A binder at this site must grip strand edges and loops where charged and polar side chains alternate with small nonpolar patches, and it must repay the cost of stripping water from them. The target is an actinomycete NUDIX hydrolase, and the binder is an antibody Fv. Every complex described here is a computed model, and every binding outcome is a prediction drawn from such models.

Target: MNDGVLHSVSVSAIVVRPEDGKVLVIQRADDERWVPPGGVLELVETPEQCAVREVWEETGVQVRPLRLTGVYKNMKLGVVSLGLLCEPIGGQARPSDEALSVAWLEPEEAIRAAPEARGIRIADALSNGGPFIRVHDGTHLLASTAEEDLG

Starting Fv: VH: EVQLVQSGAEVKKPGESLKISCKGSGYTFTSSFIGWVRQMPGKGLEWMGVIYPVDSVTRYSPSFQGQVTISADKSISTAYLQWSSLKASDTAMYYCARGPSSSSTIITLAELDVWGKGTTVTVSS VL: QSVLTQPPSASGTPGQRVTISCSGSSSNIGGYLVYWYQQLPGTAPKLFIYRNDQRPSGVPDRFSGSKSGTSASLAISGLRSEDEADYYCAANDKKLGHLVFGTGTKVTVL

Predicted complex (target, then binder):
């Protein structure tokens, strides 16, 4: 019979530096590619608190979360990620145990350096639209069932 | 001019304590990390650990965890490497080196753009 | 055991091209930028190549770096007697969770 299926929830923080519009990205110790900072939402914290904690732990940057910009479901692993636009308010970028390299990149450069499923989160956060709902397989975006049905 | 000025050579006996220093000048000390690198006589370079003066977070190579203490006093722009009980096998050259500025496009541990001249530590009876 | 392996020595005559290899793995060079340090006898290391192939100000353009797959290379064209030194590659390693230096190569000018 069907046993309970659980999703994990994570947060992706899209940190945009107001001076030059550059976006904060990291190379994770477990994934080598460039991605926005973020991580698993713990039971005792809100999504905004998760964004603040993960960005600080991974990069040394203090942030203020501004708004939800997207929801991204990994259809392969059962992870729902919440994309939050953030602004830096303090700290200074530095590597960490979980992020061996940290960079401030132009948005287009950051998008190209990321897997499609992660780079889209940067584009979404910088868009006038949204928040967006997207599905992916961990690396590539997948077509929405609703969009396919409309044909 | 950006410089890392290290304390002078040390001659010690086994069991003695030691604290050597690395003073940064010509830049904002908290804008870059400070790494420590050991070079045993006639050998290669070994990463020991790092401190981020902005938040005082330290990280150590597993080989050096519990063997040394890395610290900093940002009010005087100085990082330290410290032993509570020296061994003869601690005889080596010790370098401090700083990472890229926080304004750099990429900030990574492997980029050590300014090095101190090193502190020779000799531990013998 | 994640290490960056270099030949222990390399040599050439003045004017020749010398190439130093740095062999790594997917856990280091395969995913991370490569750095090269020159250490002249009795001196501190100096950054010579950063981010695979960039030269800091003051490093002669006869020094060049490259990376392919899990290996990196430092080339010295027009070898001069002042290039006689030890050369170390470095990169982050994801299994160690920090940077690792290569084993080092002593360049001798014959």
């Amino acid at each position: 019979m069907n046993d309970g299926v659980l999703h994990s929830v994570s947060v992706s923080a899209i940190v945009v530096r107001p001076e030059d519009g550059k976006v904060l990205v990291i190379q994770r110790a477990d994934d080598e590619r460039w991605v926005p900072p973020g991580g698993v939402l713990e039971l005792v914290e809100t999504p905004e608190q998760c964004a603040v904690r993960e960005v600080w732990e991974e990069t040394g940057v203090q942030v203020r979360p501004l708004r939800l910009t997207g929801v991204y479901k990994n259809m392969k692993l059962g992870v729902v990620s919440l994309g939050l636009l953030c602004e830096p308010i303090g700290g200074q970028a530095r590597p960490s145990d979980e992020a061996l390299s940290v960079a401030w990149l132009e948005p287009e450069e950051a998008i190209r350096a990321a897997p499609e499923a992660r780079g889209i989160r940067i584009a979404d956060a910088l868009s006038n639209g949204g928040p967006f709902i997207r599905v992916h397989d961990g690396t590539h975006l997948l077509a929405s069932t609703a969009e396919e049905d409309l044909g | 001019e950006v410089q890392l000025v290290q304390s002078g050579a040390e001659v010690k006996k086994p069991g003695e304590s030691l604290k050597i220093s690395c003073k940064g000048s010509g830049y904002t000390f908290t804008s870059s990390f400070i790494g420590w690198v050991r070079q045993m006589p006639g050998k290669g370079l070994e990463w020991m650990g790092v401190i981020y003066p902005v938040d005082s977070v330290t990280r150590y190579s597993p080989s050096f965890q519990g063997q040394v203490t890395i610290s900093a006093d940002k009010s005087i722009s100085t990082a330290y490497l410290q032993w509570s009980s020296l061994k003869a096998s601690d005889t080596a050259m010790y370098y401090c080196a700083r990472g890229p500025s926080s304004s750099s496009t990429i900030i990574t541990l492997a980029e050590l753009d300014v090095w101190g001249k090193g502190t020779t530590v000799t531990v013998s009876s | 055991q994640s290490v960056l392996t270099q030949p222990p020595s390399a040599s050439g005559t003045p004017g020749q091209r010398v190439t130093i290899s740095c062999s790594g793995s997917s856990s280091n060079i395969g995913g991370y930028l490569v750095y090269w340090y020159q250490q002249l006898p009795g001196t501190a290391p100096k950054l010579f190549i950063y981010r695979n192939d960039q030269r800091p100000s003051g490093v002669p353009d006869r020094f060049s770096g490259s990376k392919s797959g899990t290996s990196a290379s430092l080339a010295i064209s027009g070898l001069r007697s002042e290039d006689e030194a030890d050369y170390y590659c470095a990169a982050n390693d994801k299994k160690l969770g920090h940077l690792v230096f290569g084993t080092g190569t002593k360049v001798t000018v014959l």

Numbering runs sequentially along each chain. Binder residues are marked HC (heavy chain) or LC (light chain), and unmarked residues are the target's. Initially, HC CDR2 meets the Gln92–Asp97 loop, HC CDR3 pairs backbones with Val102 and Trp104, and the LC lies against Leu100 and the Gln27–Glu32 stretch.

The first mutant is HC Y52F + V54M + V57W. HC Tyr52 rests on Arg94 and Pro95 and hydrogen-bonds to the latter's backbone, HC Val54 touches Gln92, and HC Val57 has no stable partner. The mutant is predicted to improve binding and becomes the running best. HC Phe52 lies against Gln92 and Arg94, HC Met54 keeps Gln92, and HC Trp57 covers Arg94, Pro95 and Ser96 while hydrogen-bonding to Asp97. The indole's broad face and polar NH plausibly suit this mixed loop, though the three contributions cannot be separated.

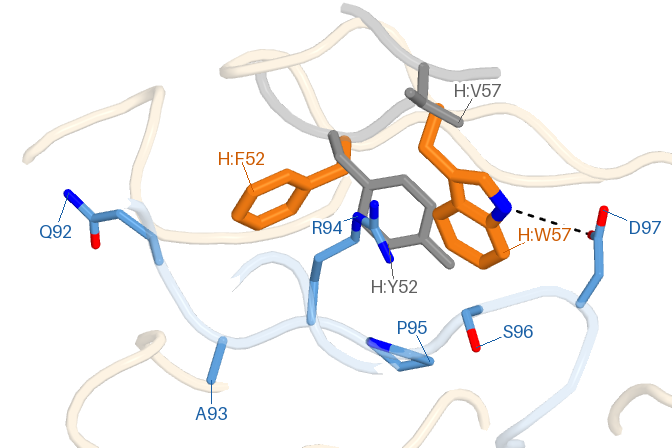
HC Y52F and V57W beside Gln92–Asp97, with old side chains gray, new ones orange and target residues blue. Each close-up shows one of several predicted models, with close polar atoms joined by dashes; the description keeps to bonds found in a majority of the models.

HC T108S + LC D93T alters a threonine that nestles against Ser101 and hydrogen-bonds to it and the Leu100 backbone, and an aspartate that grazes Leu100. The pair is predicted to impair binding severely, and no reliable pose emerges. The threonine methyl may orient its hydroxyl, but that remains conjecture.

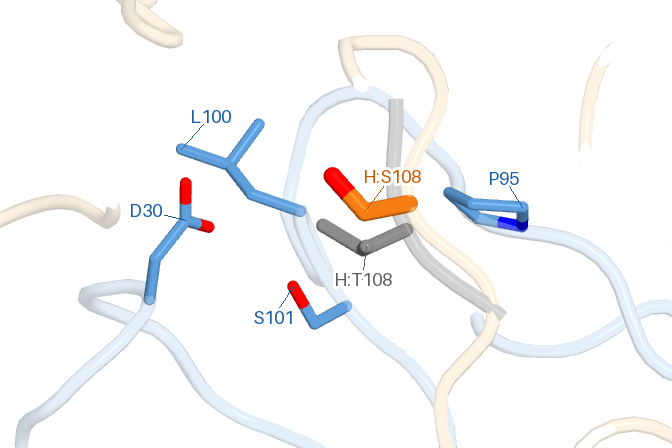
HC T108S near Pro95, Leu100 and Ser101.

HC W57E + LC Y32L replaces the new indole and a tyrosine that touches Gln27, Glu32 and Leu100 and hydrogen-bonds to the Arg28 backbone. Predicted binding is greatly impaired. HC Glu57 forms a salt bridge with Arg94, and LC Leu32 retains only Gln27. One exposed ion pair probably cannot replace two aromatic surfaces.

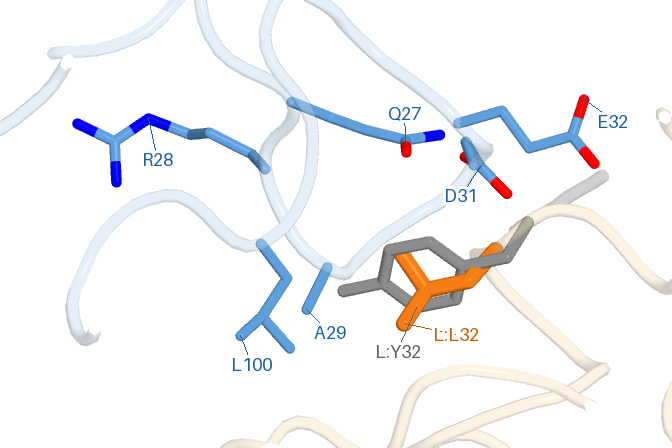
LC Y32L beside Gln27, Arg28, Glu32 and Leu100.

HC S31L + LC Y32V changes the same tyrosine and a serine that skims Gln92. This mutant is predicted to impair binding. HC Leu31 settles on Gln92, but LC Val32 scarcely reaches Gln27, and HC Thr108 loses its bond to Leu100. Valine seems too short to span the tyrosine's partners.

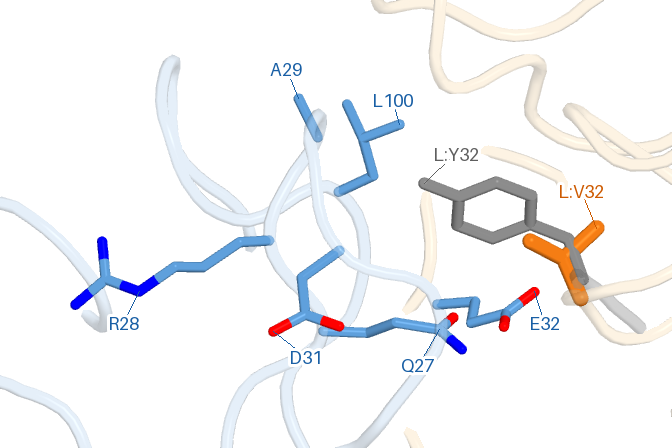
LC Y32V near Gln27, Arg28, Glu32 and Leu100.

In HC W57E + LC Y32H + LC G97S, both aromatics change again, along with a glycine at the fringe of Leu100. A large impairment is predicted. HC Glu57 pairs with Arg94, LC His32 touches only Leu100, and LC Ser97 adds only glancing contacts. A smaller ring apparently cannot stand in for tyrosine, although losing the indole confounds the comparison.

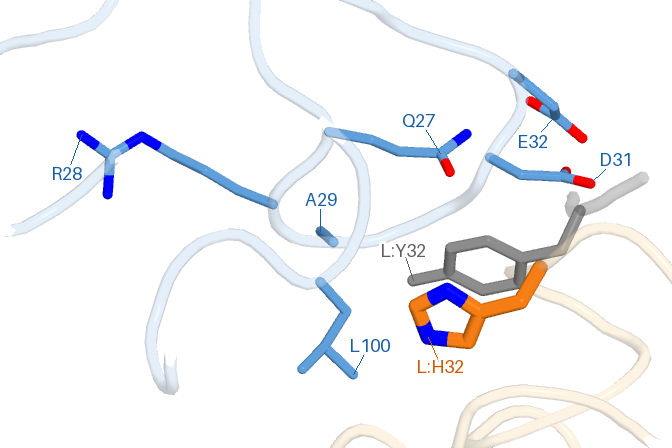
LC Y32H among Gln27, Arg28, Glu32 and Leu100.

HC W57E + LC Y32L + LC N92L repeats an earlier pair and also replaces an asparagine that touches Leu100 and hydrogen-bonds to Ser101. It is predicted to impair binding sharply. LC Leu92 keeps only the Leu100 contact. The other two substitutions already fare badly without it, so little can be inferred about this leucine.

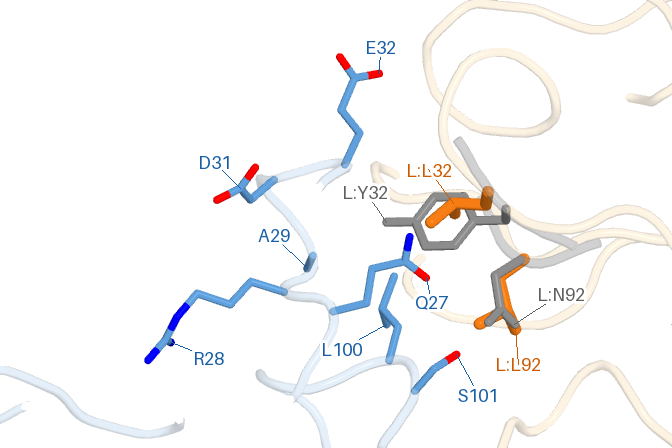
LC Y32L and N92L near Gln27, Glu32, Leu100 and Ser101.

HC S102T + LC S26N exchanges one serine lying against Gln92 and Ala93 and another that brushes Glu32. Modeled binding is strongly impaired. HC Thr102 keeps Gln92, LC Asn26 finds no lasting partner, and HC CDR2 loses contacts with Gln92, Arg94 and Asp97. The added branch may nudge the interface, but the cause is unclear.

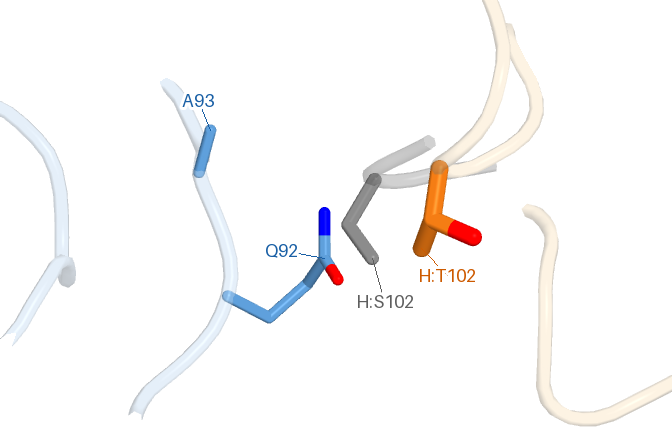
HC S102T beside Gln92 and Ala93.

HC F52L + I106V removes the ring on Gln92 and Arg94 and shortens a residue marginal to Val102 and Ala103. The prediction is much impaired binding. HC Leu52 holds only Gln92, and HC Val106 stays peripheral. The salt bridge from HC Asp55 to Arg94 and the bond from HC Trp57 to Asp97 both vanish, suggesting that the ring helps seat its neighbors.

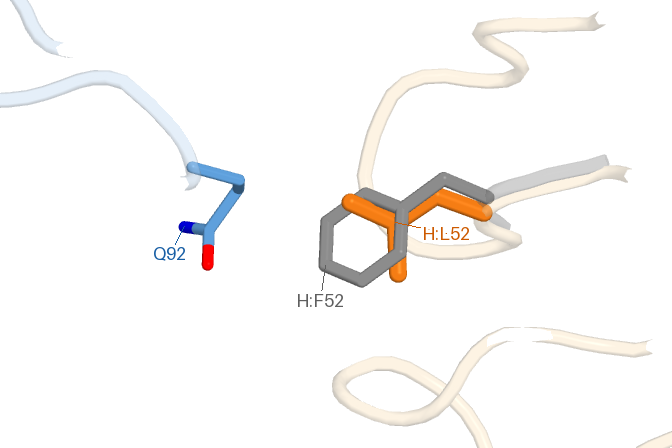
HC F52L near Gln92, with the old binder superimposed on the new pose.

HC F33W + F52I changes that ring and a second one resting on Pro95. Together they are predicted to impair binding heavily. HC Trp33 makes no persistent contact, HC Ile52 keeps only Arg94, and the bond from HC Trp57 to Asp97 again breaks. Both aliphatic replacements at HC position 52 thus reach just one of the ring's two partners, perhaps for lack of a flat face.

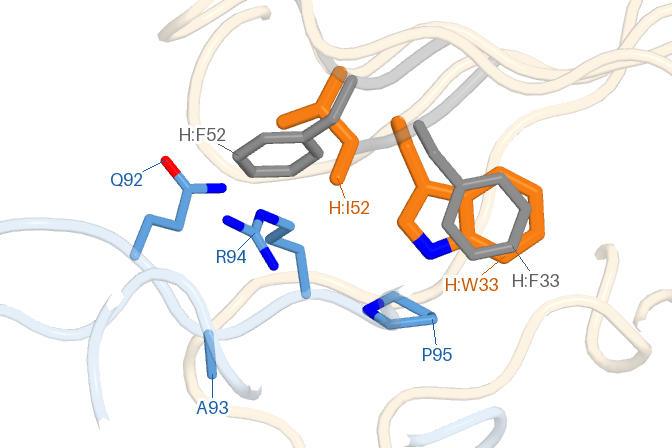
HC F52I and F33W along Gln92–Pro95.

HC S102P + LC K94Y replaces the serine on Gln92 and Ala93 and a lysine salt-bridged to Glu32. The pair is predicted to improve binding and is carried into the running best. HC Pro102 touches Gln92, LC Tyr94 lies over Ala29 and Asp30, HC Met54 reaches Gly91, and HC Leu109 gains a backbone hydrogen bond with Leu100. Proline may stiffen HC CDR3, while the ring may offer more than an exposed salt bridge.

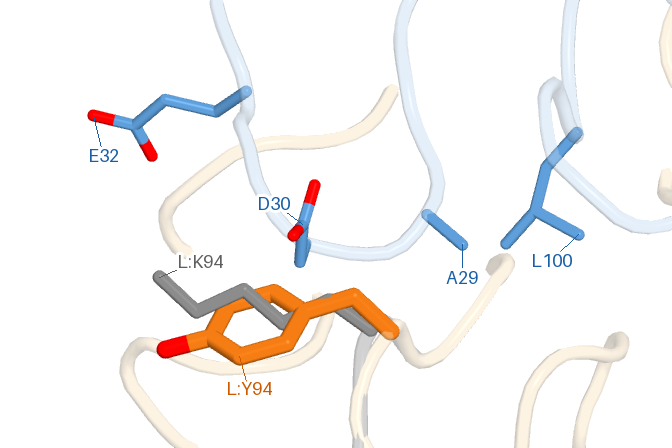
LC K94Y beside Ala29, Asp30 and Glu32.

HC F52R + LC G30Y + LC N92F alters the ring on Gln92 and Arg94, a glycine with no regular partner, and the asparagine on Leu100 and Ser101. Binding is predicted to be badly impaired, and the model yields no dependable pose. Repulsion from Arg94 or crowding by the new rings could be responsible.

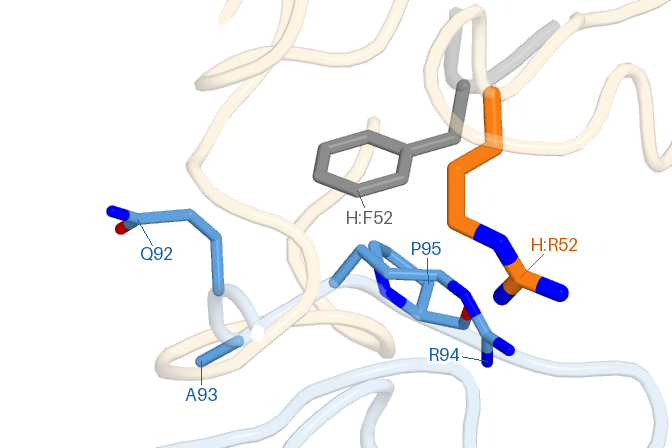
HC F52R near Gln92–Pro95, with the mutant superimposed on the earlier design's pose.

HC I107F + LC N92P changes the same asparagine and an isoleucine that touches Ala93 and Pro95 and pairs backbones with Val102. Predicted binding improves, making this the running best. HC Phe107 preserves the pairing and rests on Ala93 and Val102, probably filling that nonpolar patch better. LC Pro92 keeps Leu100. Its lost bond to Ser101 appears dispensable, as does the bond from HC Leu109 to Leu100.

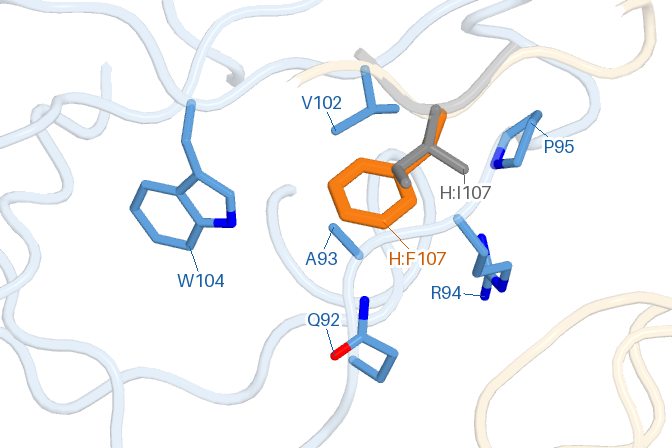
HC I107F among Ala93, Pro95, Val102 and Trp104.

HC D55E + LC Y94F involves an aspartate that touches Trp56 and salt-bridges Arg94, and the tyrosine now spanning Ala29, Asp30 and Glu32. The mutant is predicted to impair binding greatly. HC Glu55 keeps both partners, but LC Phe94 retains only Asp30, and hydrogen bonds from HC Trp57 to Asp97 and HC Thr108 to Ser101 disappear. Either the longer acid or the missing hydroxyl might unsettle the fit.

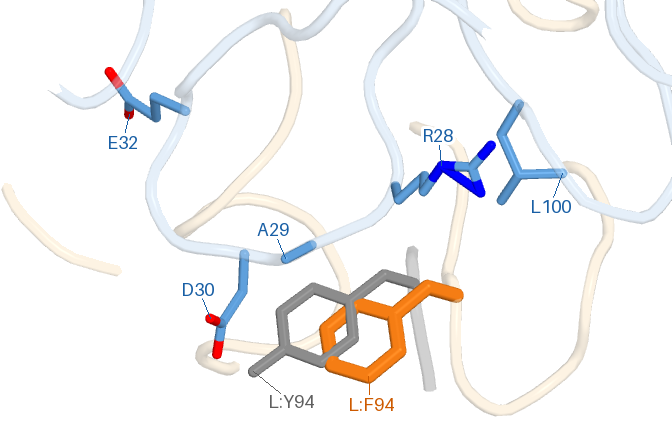
LC Y94F near Ala29, Asp30 and Glu32.

HC F107Y + LC G31E modifies the ring on Ala93 and Val102 and a glycine whose backbone hydrogen-bonds to Gln27. Impaired binding is predicted. HC Tyr107 keeps the ring's contacts and LC Glu31 keeps the backbone bond, but the new carboxylate sits close to Glu32, which LC Tyr94 no longer touches. Charge repulsion is a likely cause, though the added hydroxyl may contribute.

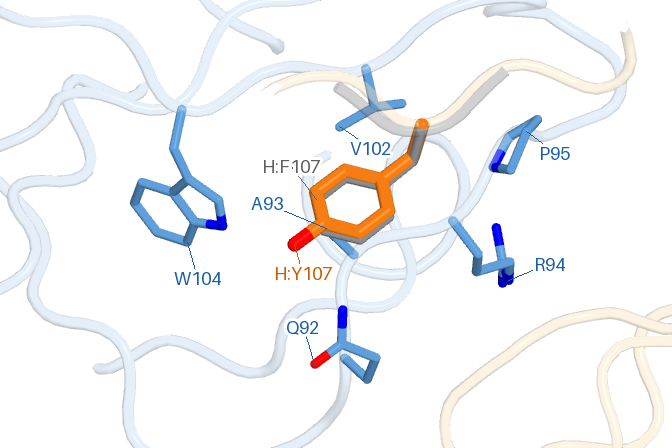
HC F107Y near Ala93, Pro95, Val102 and Trp104.

The best design overall carries HC Y52F + V54M + V57W + S102P + I107F and LC N92P + K94Y. Its interface is modeled with confidence, and it is predicted to bind far better than the starting Fv.

Final Fv: VH: EVQLVQSGAEVKKPGESLKISCKGSGYTFTSSFIGWVRQMPGKGLEWMGVIFPMDSWTRYSPSFQGQVTISADKSISTAYLQWSSLKASDTAMYYCARGPSPSSTIFTLAELDVWGKGTTVTVSS VL: QSVLTQPPSASGTPGQRVTISCSGSSSNIGGYLVYWYQQLPGTAPKLFIYRNDQRPSGVPDRFSGSKSGTSASLAISGLRSEDEADYYCAAPDYKLGHLVFGTGTKVTVL

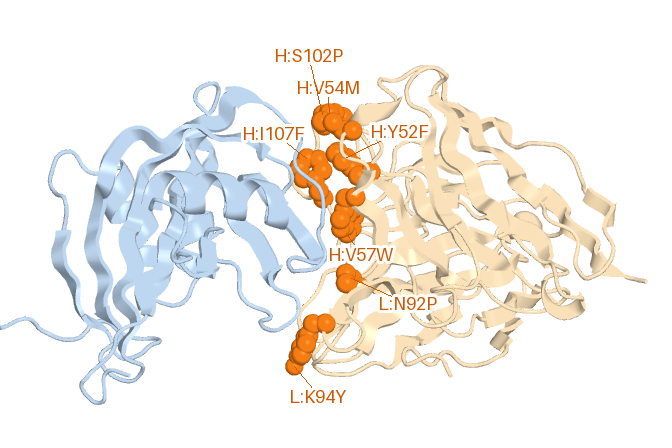
The final complex, with the target pale blue, the binder pale orange and side chains that differ from the start as orange spheres.

Although no substitution is tested alone, the predictions favor aromatic cover for this site: HC Phe52 and HC Trp57 on the Gln92–Asp97 loop, HC Phe33 on Pro95, HC Phe107 on Ala93 and Val102, and LC Tyr32 and LC Tyr94 along Gln27–Glu32. They favor keeping the salt bridges of HC Asp55 to Arg94 and HC Arg59 to Asp97, the hydroxyl of HC Thr108 at Ser101, and the backbone pairing with Val102 and Trp104. Proline is accommodated at HC 102 and LC 92. They argue against smaller or charged replacements for the central rings, and against an acid beside Glu32.